Student: The target is the bleomycin resistance protein from Pseudomonadota.

Target sequence: MTDHATANLPSRDLDKTAAFYVALGFEVGFKDDGWMILSRGNLQLEFFPHAELDPRTSCFSACLRVDDLDALYADFSKSNLPNDCWSVPRMDKPEVMPFGLRMFHLIDLDGSLLRCIDNRATSSAN

Starting minibinder: GLINWDSEIYKDLSDEEKKFLEDYFKENGITVSQFEYQVRIYALSPEDEAELAKWLVKKLKEQ

The predicted pose of the binder on its target:
Amino acid sequence: MTDHATANLPSRDLDKTAAFYVALGFEVGFKDDGWMILSRGNLQLEFFPHAELDPRTSCFSACLRVDDLDALYADFSKSNLPNDCWSVPRMDKPEVMPFGLRMFHLIDLDGSLLRCIDNRATSSAN
Amino acid sequence: GLINWDSEIYKDLSDEEKKFLEDYFKENGITVSQFEYQVRIYALSPEDEAELAKWLVKKLKEQ
């Protein structure tokens, strides 16, 4: 175990957040009424209660930088989330963004943005 | 609110894309603030916002 930092994201309901992320392939590492820690391999996200959050205007986000973006996308796709521009939650497909990173976006139940970024970068077929 | 077409965020949009966006807001009940919020959260920096606005218009057309 090495020194690291973690993303801390809001949740209107920690039980629902746990179910949402477990369906994406995360595991619950710690959970009580005031805090939750989820992991998928080396990826770690932490959640705090925020019952009054408006998910439509949240500014919370985290980057998930992975070596195998397609595997992450396959895991997340099992939840069959909408791929439109306004639904909460939603996700889109991997593509090379105008700023050059290959990535996809996931908006979680509470409006938090996960930027899912391909560490291998630029040799993808699109 | 009113769209400020002189804003840098819209500088790469064609007249056709601007017209689409005006119609889209009216038809779908989406505000200028909601659109600009989405551009801002998807952009990595302010310099990317014009390209992201154009990208988001493309995504809306694909709905």
């Amino acid at each position: 175990m090495t020194d690291h930092a973690t993303a801390n994201l809001p949740s209107r309901d920690l039980d629902k957040t746990a179910a949402f992320y477990v369906a994406l392939g995360f595991e619950v590492g710690f959970k009580d009424d005031g805090w939750m820690i989820l992991s998928r391999g080396n990826l770690q996200l932490e959640f705090f209660p925020h019952a009054e959050l408006d998910p439509r205007t949240s500014c919370f986000s985290a980057c998930l930088r992975v070596d195998d973006l397609d595997a992450l996308y396959a895991d997340f796709s099992k939840s069959n989330l909408p791929n439109d521009c306004w639904s909460v939650p939603r996700m889109d497909k991997p593509e090379v963004m105008p700023f050059g990173l290959r990535m996809f976006h996931l908006i979680d139940l509470d409006g938090s943005l996960l930027r899912c970024i391909d560490n291998r970068a630029t040799s993808s077929a699109n | 609110g009113l769209i400020n077409w002189d804003s840098e965020i819209y500088k790469d949009l064609s007249d056709e894309e601007k017209k689409f966006l005006e119609d889209y807001f009216k038809e779908n009940g989406i505000t200028v603030s909601q659109f600009e919020y989405q551009v801002r959260i998807y952009a990595l920096s302010p310099e990317d916002e014009a390209e992201l606005a154009k990208w988001l218009v493309k995504k809306l057309k694909e709905q």

All structures and binding outcomes here are computed, not measured. What does the first trial, I30V/Y37R, do?

Tutor: It ranks about the same as the start, so neither edit is kept. Valine still touches the target's W86. Arginine keeps the tyrosine's contact with target T57 and its hydrogen bond to the S58 backbone, adding one to the R56 backbone.

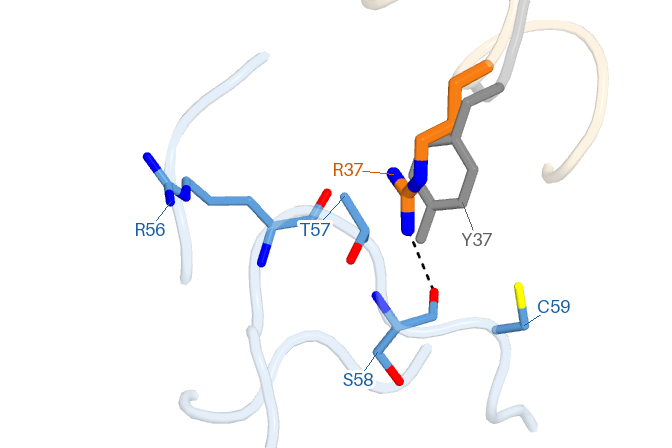
Y37R beside target R56, T57, S58 and C59, with the old side chain gray, the new one orange and target residues blue. The close-ups each come from a single predicted structure, whose polar contacts are dashed; the discussion ignores those that don't recur across predictions.

Student: What about E51W/L52D, in helix 3?

Tutor: It ranks far worse. The original residues rest against the target's P98 and F99, while the variant cannot be placed reliably. A charge beside that nonpolar loop may be costly, but so may the bulky tryptophan.

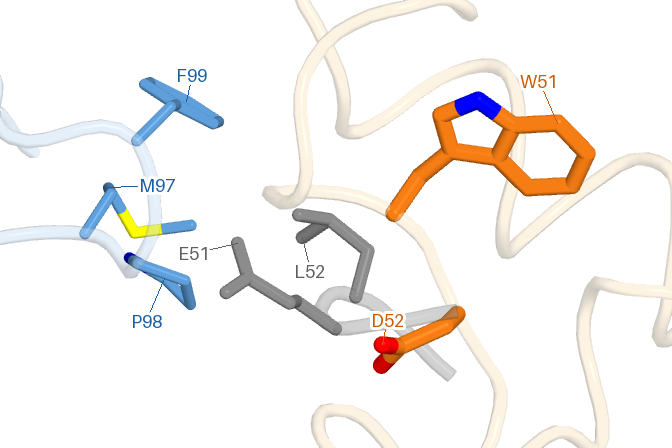
E51W/L52D laid onto the earlier design's pose, near target M97, P98 and F99.

Student: And S33D/E51A?

Tutor: Predicted affinity increases, making this the best design so far. Alanine touches target P98 as glutamate did, and position 33 in helix 2 has no lasting target contact either way. Removing a charge beside proline may help, though the two effects cannot be separated.

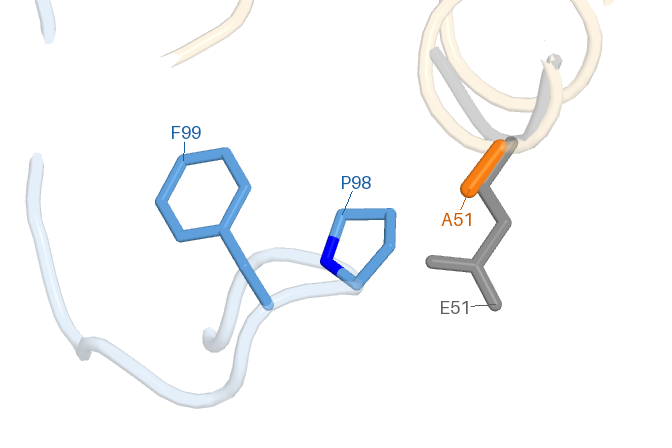
E51A beside target P98 and F99.

Student: Building on that, how does Y42E/L52M fare?

Tutor: Computed binding goes down sharply, and the variant's placement is uncertain. The binder's Y42 hydrogen-bonds to target R90 and lies against H105 and L113, while its L52 meets target P98 and F99. Glutamate probably cannot replace the ring's packing, although methionine may share the blame.

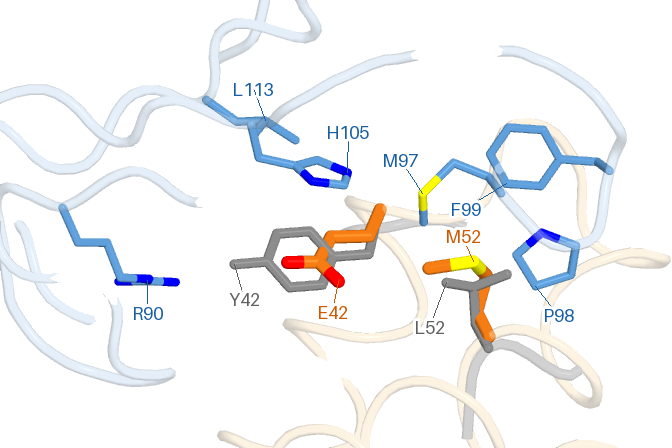
Y42E/L52M among target R90, P98, F99, H105 and L113.

Student: What happens with Q38L, in helix 2?

Tutor: It ranks far better and is carried forward. Glutamine touched the target's W86 and hydrogen-bonded to R90. Leucine gives up that bond and nestles against both C85 and W86. This patch seems to reward a well-fitting nonpolar side chain, which is cheaper to bury than an amide.

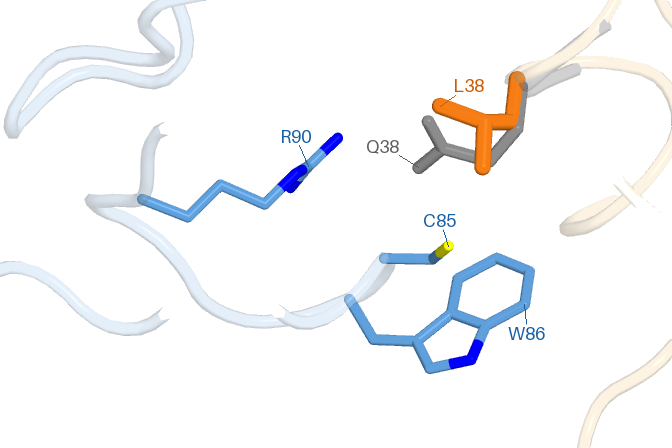
Q38L beside target C85, W86 and R90.

Student: How about D48I?

Tutor: The variant is inferior by the score, so D48 stays. Both side chains touch target F99 from helix 3, and the binder even gains contacts elsewhere, with target R115 and H105. The contacts do not explain this loss.

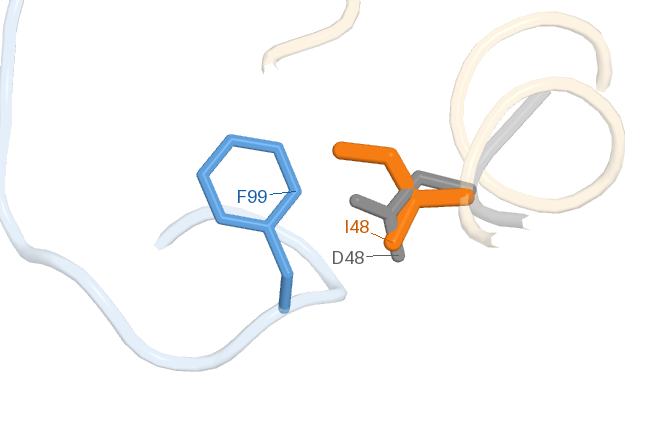
D48I next to target F99.

Student: And W55L, further along that helix?

Tutor: Predicted affinity decreases greatly. Tryptophan spans the target's E95, M97 and P98 and donates a hydrogen bond to E95. Leucine reaches only M97 and P98, suggesting that the broad ring, its hydrogen bond or both matter.

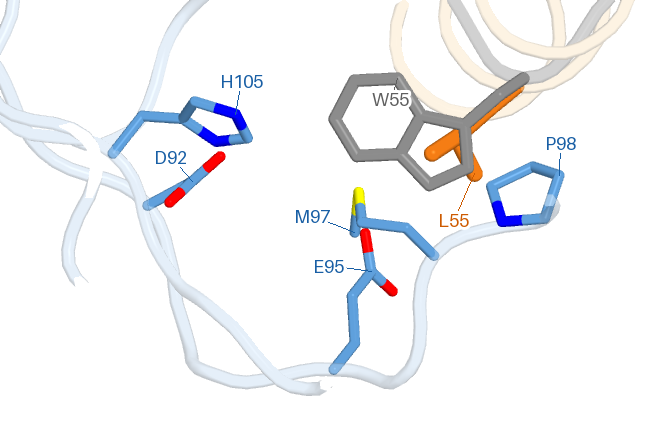
W55L facing target E95, M97 and P98.

Student: What comes of L38I/Q63R?

Tutor: It ranks far worse than the best design so far. Isoleucine keeps target W86 but loses C85. At the binder's tail, arginine trades contact with target D84 for hydrogen bonds to N83. Isoleucine branches closer to the backbone than leucine and may fit less well, but that edit is not isolated.

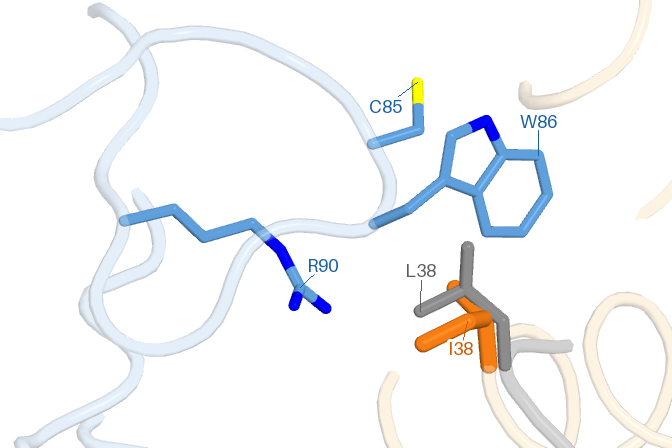
L38I beside target C85, W86 and R90.

Student: What does W55S do?

Tutor: Computed binding goes down steeply. Serine touches only target P98, losing E95 and M97, and a new salt bridge from binder K59 to target D92 does not make up for it. Serine can donate a hydrogen bond but is presumably too short to stand in for tryptophan.

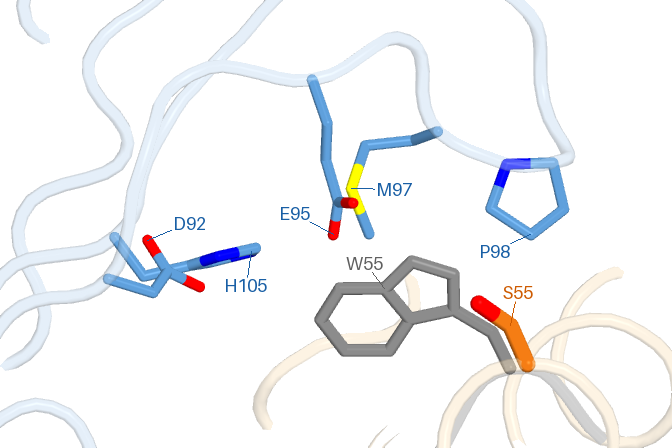
W55S near target D92, E95, M97 and P98.

Student: And Y42F?

Tutor: By the score, it is far inferior. The ring still lies against target H105 and L113 and also meets I107, but the hydrogen bond to R90 is gone. Binder L38 also loses target C85. Since the edit removes only a hydroxyl, that group appears important, probably through its bond to R90.

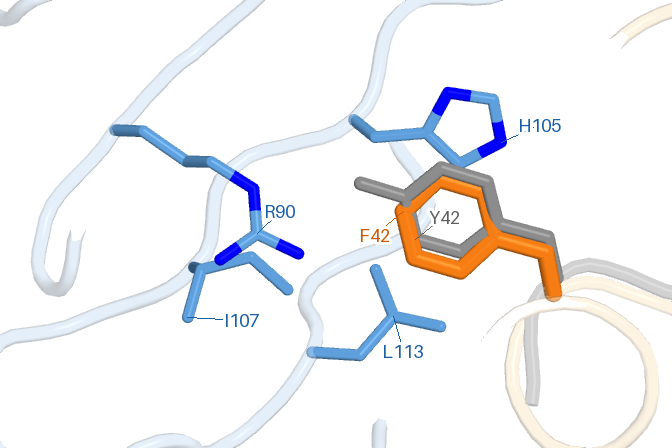
Y42F among target R90, H105, I107 and L113.

Student: How does F35M/K59R compare?

Tutor: This pair ranks far worse. Methionine only grazes target W86, where phenylalanine sat against it. Arginine exchanges lysine's salt bridge to target E95 for one to D92, adding hydrogen bonds to N83 and the D84 backbone and contact with C85. Either loss could be responsible, and extra contacts evidently need not improve a design.

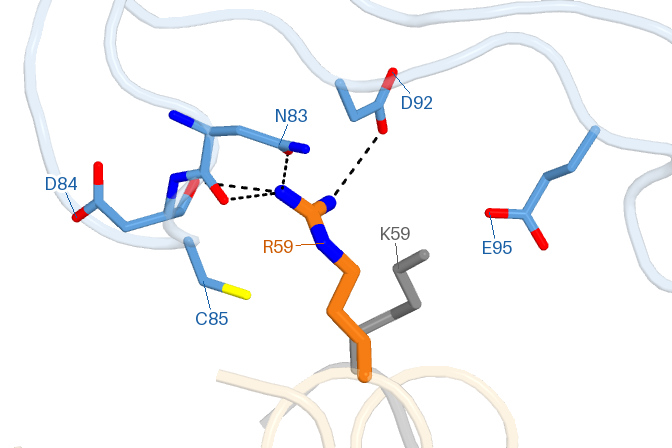
K59R among target N83, D84, C85, D92 and E95.

Student: What about N4D/E27K?

Tutor: Predicted affinity is essentially unchanged, and the edits are not kept. Neither position, one in a loop and one in helix 1, holds a steady target contact before or after, which may be why.

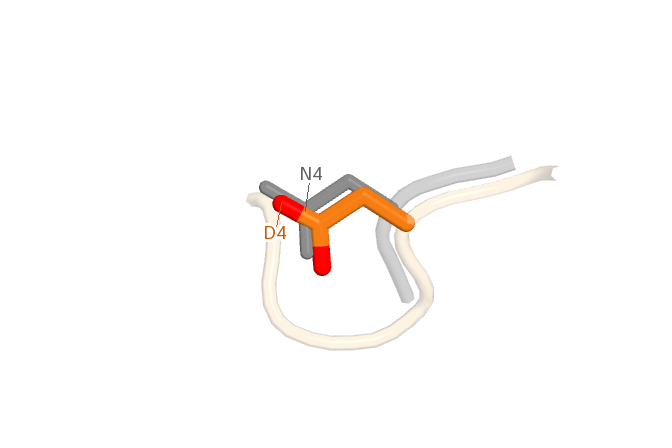
N4D, with no target residue close enough to draw.

Student: And I41M/W55M?

Tutor: Computed binding goes down. In helix 2, M41 keeps the bond from its backbone to target R115 and adds contact with L113. Binder M55 still covers target E95, M97 and P98 but loses the hydrogen bond to E95. All the replacements at 55 lack that bond, making it a plausible cause, though I41M may contribute.

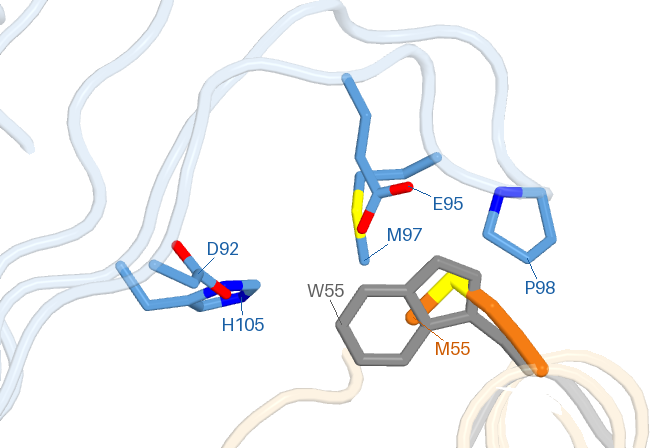
W55M facing target E95, M97 and P98.

Student: Where does Y24I/I30V land?

Tutor: It ranks far worse. From helix 1, Y24 both leans on target W86 and hydrogen-bonds to it, whereas isoleucine makes no stable contact. Valine still touches W86. Because I30V was tolerated alongside Y37R, losing the tyrosine is the likelier cause.

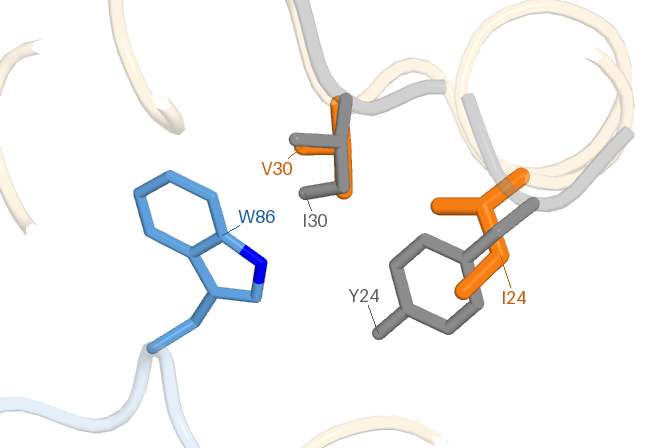
Y24I/I30V around target W86.

Student: What is the effect of I41W/L44G?

Tutor: Predicted affinity decreases. Tryptophan keeps the backbone bond to target R115 and adds contacts with I107, S112 and L113, while binder Y37 loses packing against target R56 and S58. Glycine, in the binder's loop, gives up target F99 and only brushes R115. Either crowding by the ring or the missing leucine might explain it.

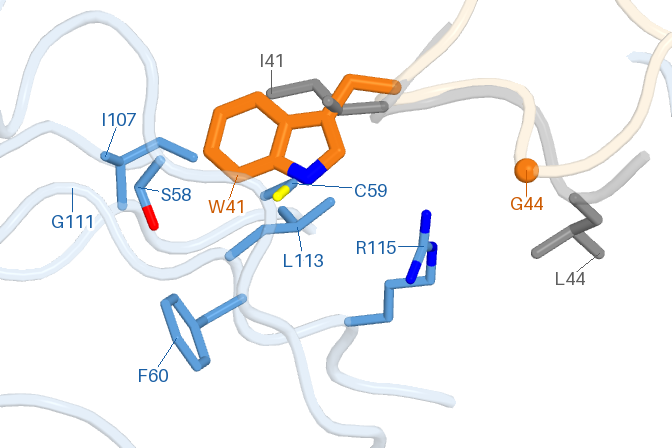
I41W/L44G near target S58, I107, L113 and R115.

Student: And L44G/L52I?

Tutor: It ranks about level with the best design so far, which stays. Glycine again loses target F99, while isoleucine maintains position 52's contact with it. This points toward I41W as the previous trial's problem, unless L52I is compensating for the glycine.

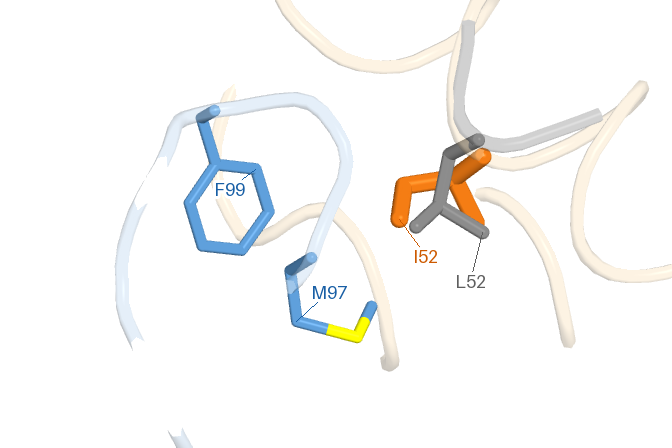
L52I beside target M97 and F99.

Student: What does I41R/K58R do?

Tutor: Computed binding goes up, and both edits are kept. R41 retains its backbone bond to target R115, lies along L113 and hydrogen-bonds to the backbones of the target's S58, F60 and G111. In helix 3, binder R58 forms a salt bridge with target E95, where lysine had no steady contact. Arginine's reach and hydrogen-bond donors seem to suit both sites, but neither edit can take the credit alone.

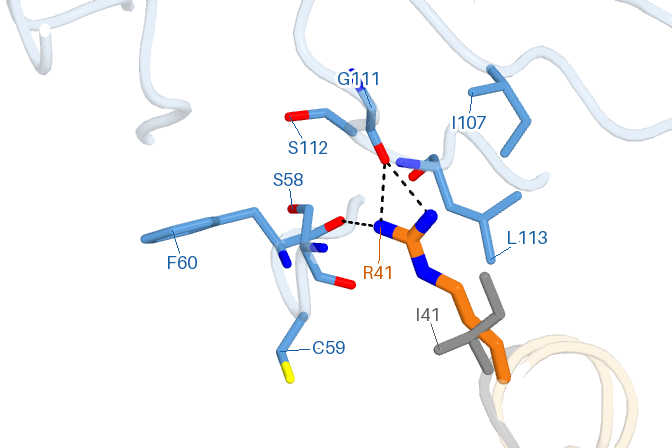
I41R among target S58, F60, G111 and L113.

Student: Which design is best overall?

Tutor: The one carrying S33D/Q38L/I41R/E51A/K58R. It ranks far better than the start, and its interface is predicted with confidence.

Its sequence: GLINWDSEIYKDLSDEEKKFLEDYFKENGITVDQFEYLVRRYALSPEDEAALAKWLVRKLKEQ

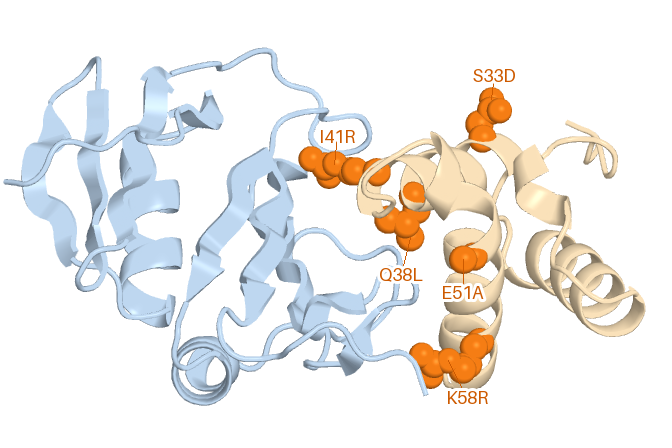
The final complex, with the target pale blue, the binder pale orange and side chains that differ from the start as orange spheres.

Student: So what does this target want from a binder?

Tutor: The predictions favor nonpolar cover for the target's C85 and W86, most clearly leucine at binder position 38, probably supported by Y24 and F35. They also favor rings that both pack and hydrogen-bond: tyrosine at 42 for target R90, H105 and L113, and tryptophan at 55 for target E95, M97 and P98.

Paired edits suggest arginine at 41 to reach the target's backbone, R58 and K59 to meet its E95, and alanine at 51 with leucine or isoleucine at 52 beside its P98 and F99.

The predictions disfavor removing the hydroxyl at 42, shrinking 55 or putting isoleucine at 48. Less certainly, they argue against acidic residues at 42 or 52, tryptophan at 41 or 51, and isoleucine at 38.